Side-chain replacements in a nanobody against a Brachyspira protein

The target is a nucleotidyltransferase substrate binding protein from Brachyspira: MALNVETLEKSIKALEKSINVYYSYKEDENKDLIDTISLGVIHNFKIAYENSWKLMARWLDENISADTSHKTTKKGLLKLAGEYFLIDDVNMWIEFYNARDNILHIYSGTLFHEVLEYALKFPIYAEYFFKNLNEIGYSIK

The starting nanobody, numbered sequentially along its chain, is: EVQLVESGGGLVQAGESLRLSCAASGSQEDFYAMGWYRQPPGKQREGVAAIANSDSTNYAESVKGRFAISKANAKNTVYLQMNSLRPEDTAVYYCKVFDERDIYWGQGTQVTVSS

Predicted structure:
Amino acid sequence: MALNVETLEKSIKALEKSINVYYSYKEDENKDLIDTISLGVIHNFKIAYENSWKLMARWLDENISADTSHKTTKKGLLKLAGEYFLIDDVNMWIEFYNARDNILHIYSGTLFHEVLEYALKFPIYAEYFFKNLNEIGYSIK
Amino acid sequence: EVQLVESGGGLVQAGESLRLSCAASGSQEDFYAMGWYRQPPGKQREGVAAIANSDSTNYAESVKGRFAISKANAKNTVYLQMNSLRPEDTAVYYCKVFDERDIYWGQGTQVTVSS
């Protein structure tokens, strides 16, 4: 099944909506409610990040060589995306990668709040990547 | 609203240097990233250099070692130092910045490198 830029756009909007809900309730005294909302933000972050990654990998495979994403590490692909100006802040994208990788461990120590902080920042970077794809006229069907 | 003013373009000989400047005004917030793109004659616009708020920099392979991007602290100004210019560096150079609201482009400045 082919990923397209519309799928990425929808996942960014879903993340933004969950962040809006989070900020509406973050001062609520009901900690279980806030934790549940926060897990929703983290889930939507994971989806938006994965969709961003897939488009990034596909673009590089189509524009450099067909096995580019297969032959590079996760962080190596982000550095390459920066070289081709799909993203401007490679170090921040590496931090998003680390945050996404830590989602399975959010109940181990202090990682929950760290992952949430990155999830709250992510829409701006994902929107920039999405706009870059549109400016170059790229469409994956 | 955000306004970008590019300067420093011109006509130079191969091997010479130019320094481009882009000053952003009208923003009440810091930019997440600032950069330079170029459009050579008859070709598509391509990325040249970018600098993020984290000070991370990225360069096109064709300009690595010759061009340097920098920014002025708290001035919302980005610079591109272009050394060892070649005729293939001839292009209209555009400043690009983004913040939480949008992406902004400058009007462009012509750089012409004669052999």

All structures and binding outcomes here are computed predictions, not measurements.

Problem. In the binder's CDR2, S56 rests against target N91, while Y59 grazes target E83 and F85. Do S56P and Y59F together hurt binding?

Solution. Yes, predicted binding falls, and the starting design remains the incumbent, the best so far. No reliable pose emerges. Proline may constrain the loop awkwardly, though the lost tyrosine hydroxyl could also matter.

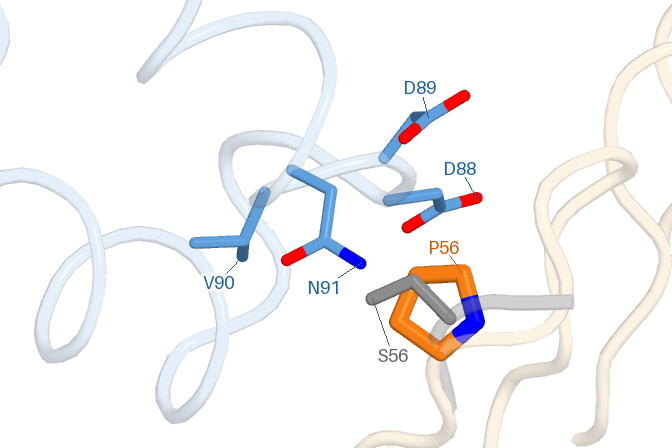
S56P, with the old side chain gray, the new one orange, and target D88, D89, V90 and N91 blue. Throughout, dashed lines are the polar contacts of just the one model drawn; a bond that most other predictions lack is treated as absent in the text.

Problem. Also in CDR2, S54 hydrogen-bonds to target D89, while N58 touches target G82 and hydrogen-bonds to the backbone of target D88. What happens to binding with S54G and N58L?

Solution. It likely goes down, so the incumbent stays. The binder cannot be placed confidently, perhaps because neither new residue offers a side-chain hydrogen bond.

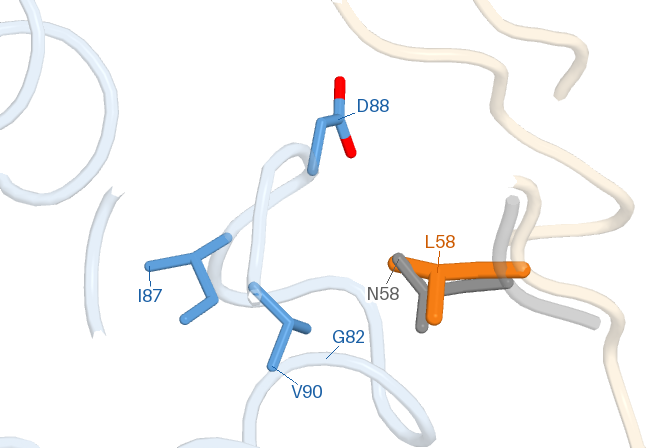
N58L with target G82, I87, D88 and V90.

Problem. F31 in CDR1 has no consistent target contact, and binder N58 meets target G82 and D88. Does pairing F31Y with N58Q help or hurt?

Solution. It is predicted to help, and both replacements enter the incumbent. Q58 hydrogen-bonds to the backbone of target G82 and I87 and lies against G82, F85 and D88. Binder K96 gains a hydrogen bond to target Y128, while binder S56 leaves target N91. Glutamine plausibly carries the same amide farther, but Y31, though still without a steady contact, may contribute too.

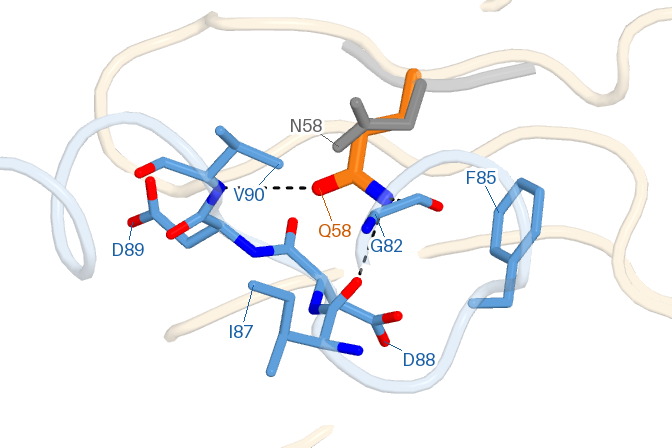
N58Q with target G82, F85, I87 and D88.

Problem. A52 in CDR2 sits against target D89. Does the A52N design bind more tightly or more loosely than the incumbent?

Solution. Neither; it is expected to bind about as well and is not kept. N52 adds a hydrogen bond to D89, and binder F98 reaches target Y125. Losses may offset these gains, as binder A50, Q58 and R101 give up contacts with target F85, G82 and K131, respectively.

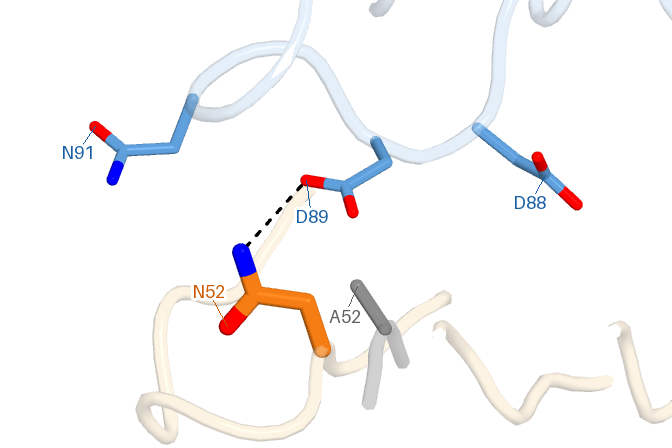
A52N with target D88, D89 and N91.

Problem. A50 in CDR2 touches target F85 and D88. Does A50H hurt binding?

Solution. No, predicted binding improves greatly, and H50 joins the incumbent. It keeps both neighbours and reaches target Y128. Binder Y37 loses target F85, and binder Q58 loses its bond to target I87 and its packing against D88. A polar ring probably fills this partly aromatic, partly acidic site better than a methyl group does.

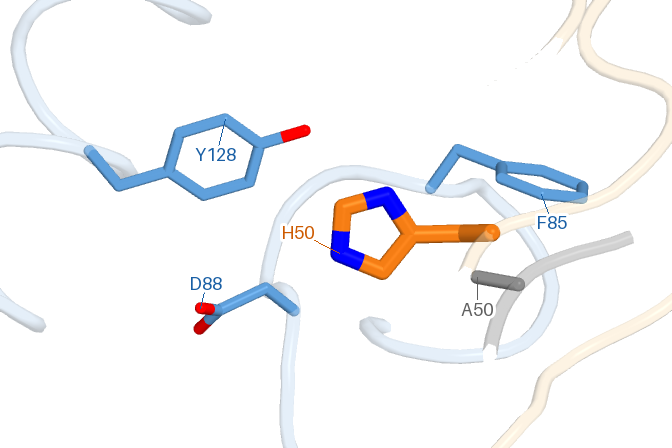
A50H with target F85, D88 and Y128.

Problem. Y32 in CDR1 leans on target I124, and binder S54 hydrogen-bonds to target D89. What happens to binding with Y32I and S54I?

Solution. It likely drops sharply, and neither replacement is kept. I32 still meets I124, but I54 only brushes D89. A nonpolar group beside a carboxylate may be costly, as may the loss of the tyrosine.

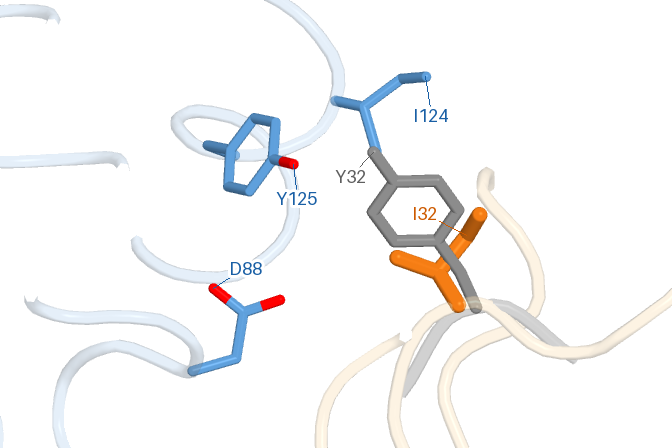
Y32I with target D88, I124 and Y125.

Problem. Binder Q58 touches target G82, and D102 in CDR3 forms a salt bridge with target K131. Does combining Q58H and D102W help or hurt?

Solution. It hurts badly in the prediction, and the incumbent stands. The binder shifts, leaving H58 grazing target F85 and W102 without a steady partner. Binder A33 and H50 lose target D88 and Y128, respectively. Removing the salt bridge may release an anchor, though H58 could share the blame.

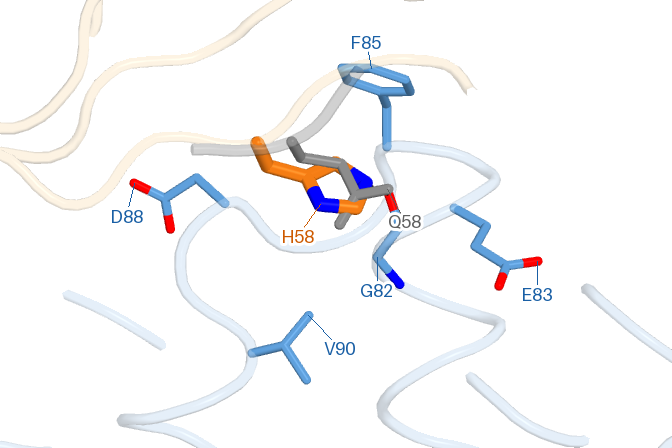
Q58H with target G82, E83, F85 and D88.

Problem. In CDR3, F98 lies against target E127 and Y128, and E100 against target I124. With F98Y and E100D, is binding tighter or looser than the incumbent's?

Solution. It is predicted to be much looser, so both are set aside. No dependable pose shows why. Both changes are conservative, but an added hydroxyl might crowd the site, or the shorter acid might fall short of I124.

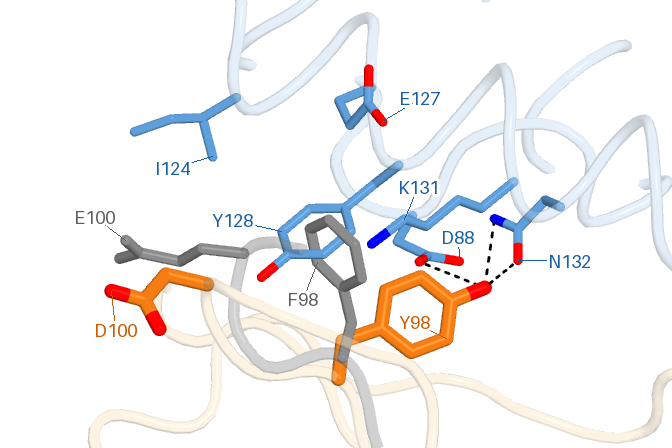
F98Y and E100D with target I124, E127, Y128 and K131.

Problem. Binder A52 touches target D89, while K96 in CDR3 lies along target Y128 and hydrogen-bonds to it and to N132. Do A52H and K96Y hurt binding?

Solution. Yes, computed binding suffers severely, and the incumbent is unchanged. The pose is uncertain. Tyrosine probably cannot reproduce lysine's hydrogen bonds, and histidine may be too bulky at position 52.

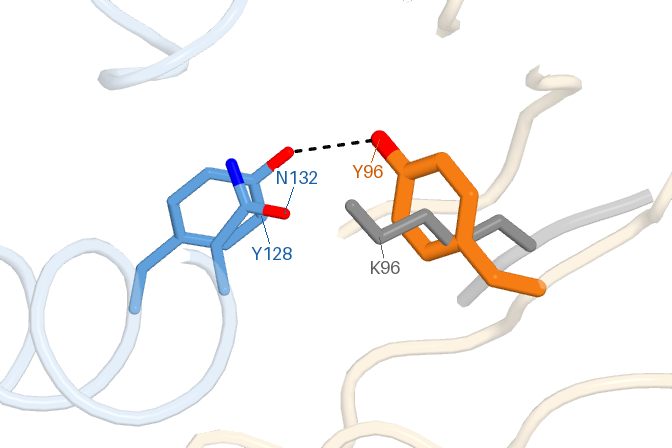
K96Y with target Y128 and N132.

Problem. Binder Q58 meets target G82, and binder D102 pairs with target K131. What happens to binding with Q58L and D102Y?

Solution. It likely falls steeply, and the design is dropped. The binder docks differently, with L58 on target Y84 and Y102 on target D89. Losing the amide, the charge or both may undermine the original arrangement.

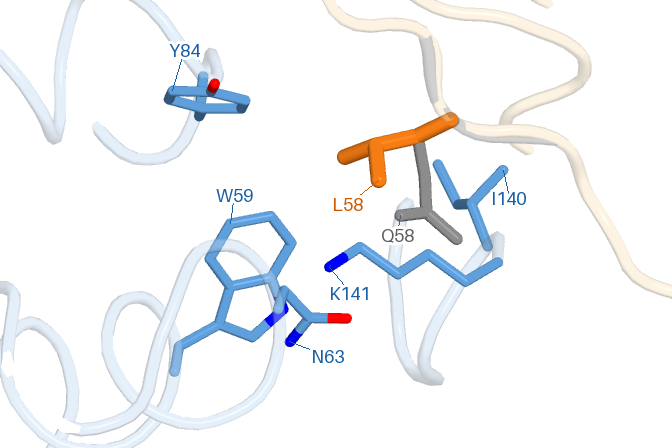
Q58L, with the old binder laid onto the new pose, and target W59, N63, Y84, I140 and K141.

Problem. Binder S54 hydrogen-bonds to target D89. Does S54D alone help or hurt?

Solution. It hurts predicted binding greatly, so serine stays. No trustworthy pose results. The likely cause is repulsion, since a neutral hydrogen-bond donor becomes a negative charge beside an acidic residue.

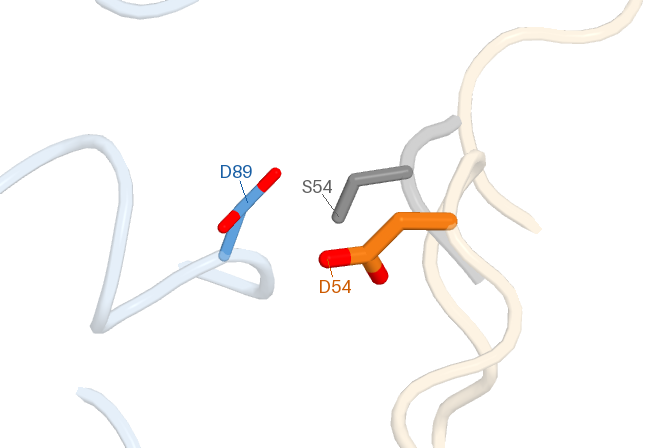
S54D with target D89.

Problem. Binder Y32 contacts target I124, and binder F98 contacts target E127 and Y128. Do Y32S and F98I make binding tighter or looser?

Solution. Far looser, according to the prediction, and the incumbent holds. The binder finds no convincing placement. Removing both rings probably strips away packing against this target helix, though their separate costs are unknown.

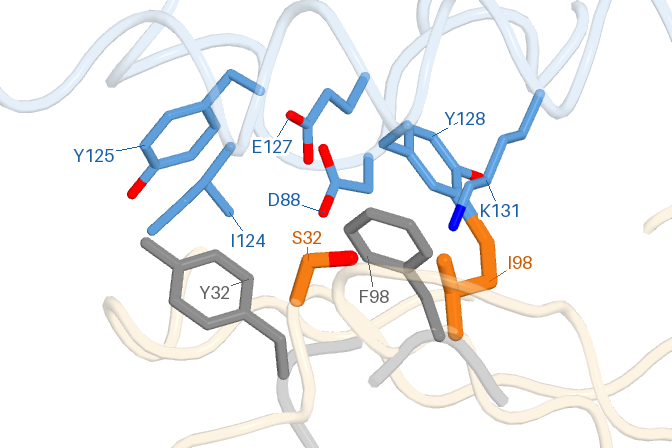
F98I and Y32S with target I124, Y125, E127 and Y128.

Problem. Binder Y59 skims target F85, and R101 in CDR3 hydrogen-bonds through its backbone to target K131. Do Y59W and R101L hurt binding?

Solution. Yes, modelled binding is much weaker, and neither is retained. The pose is unresolved, and the old contacts explain little, since leucine could make the same backbone bond.

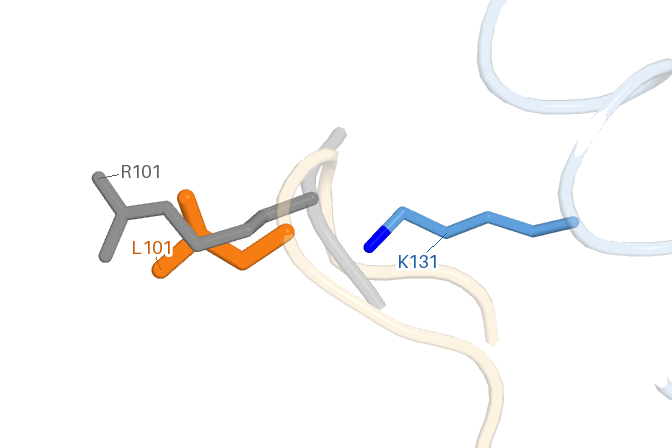
R101L with target K131.

Problem. A33 in CDR1 touches target D88, and binder A52 touches target D89. What happens to binding with A33V and A52N?

Solution. It likely goes up, and this design becomes the incumbent. V33 contacts target D88 and Y128, while N52 hydrogen-bonds to both D88 and D89. Binder Y32 and S56 gain hydrogen bonds to D88 and D89, respectively, while binder H50 loses Y128 and binder S54 loses its bond to D89. A52N alone makes little predicted difference in the earlier A50 background, so the gain may come from valine or from asparagine's new surroundings.

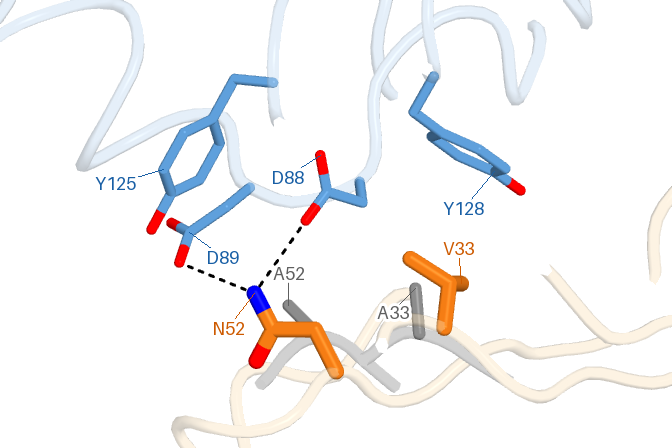
A52N and A33V with target D88, D89, Y125 and Y128.

Problem. Binder S54 now lacks a steady contact, and binder D102 still pairs with target K131. Does combining S54D and D102E help or hurt?

Solution. It is predicted to hurt, so the incumbent remains. E102 preserves the salt bridge, but D54 brings its negative charge near target D89. Binder N52 and S56 lose their hydrogen bonds to the target's aspartate side chains. N52 instead rests on target D88 and bonds to its backbone, and binder Y37 regains target F85. Repulsion fits both S54D designs, although E102 may add to the cost.

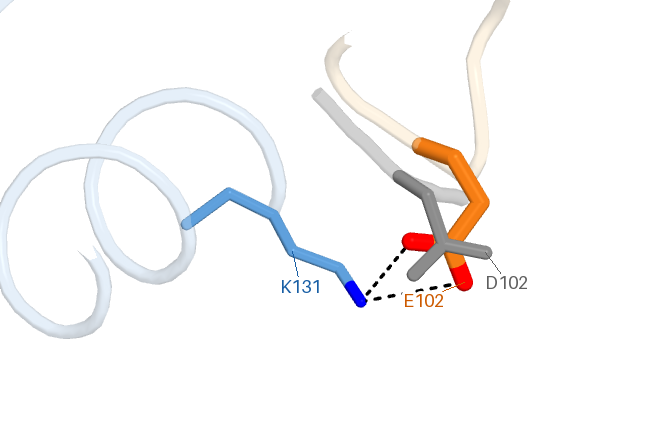
D102E with target K131.

The best design carries F31Y, A33V, A50H, A52N and N58Q, has a confidently modelled interface, and is predicted to bind far better than the start: EVQLVESGGGLVQAGESLRLSCAASGSQEDYYVMGWYRQPPGKQREGVAHINNSDSTQYAESVKGRFAISKANAKNTVYLQMNSLRPEDTAVYYCKVFDERDIYWGQGTQVTVSS

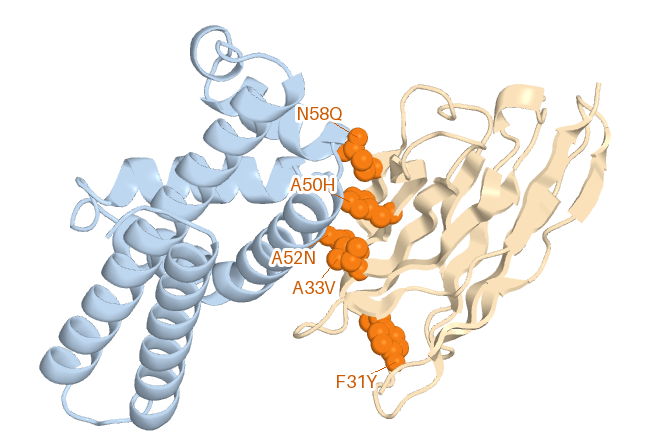
The final complex, with the target pale blue, the binder pale orange and the side chains that differ from the start as orange spheres.

At the target loop bearing F85, D88 and D89, the predictions favor neutral hydrogen-bond donors and close packing. Binder Y32, N52 and S56 bond to the aspartates, V33 spans target D88 and Y128, and binder Q58 rests on target G82 and F85. Histidine at binder position 50, against F85 and D88, is the one gain traced to a single replacement.

Along the target helix from I124 to E135, they favor keeping the binder's aromatic Y32 and F98, its hydrogen-bonding K96, and an acid at position 102 facing target K131, although this evidence comes from paired replacements. Binder E100, I103, W105 and the backbone of R101 complete that surface.

The clearest thing to avoid is a negative charge at binder position 54, beside target D89. Less certainly, the predictions disfavor nonpolar replacements at binder positions 54 and 58, and large aromatic rings in place of the charges at 96 and 102.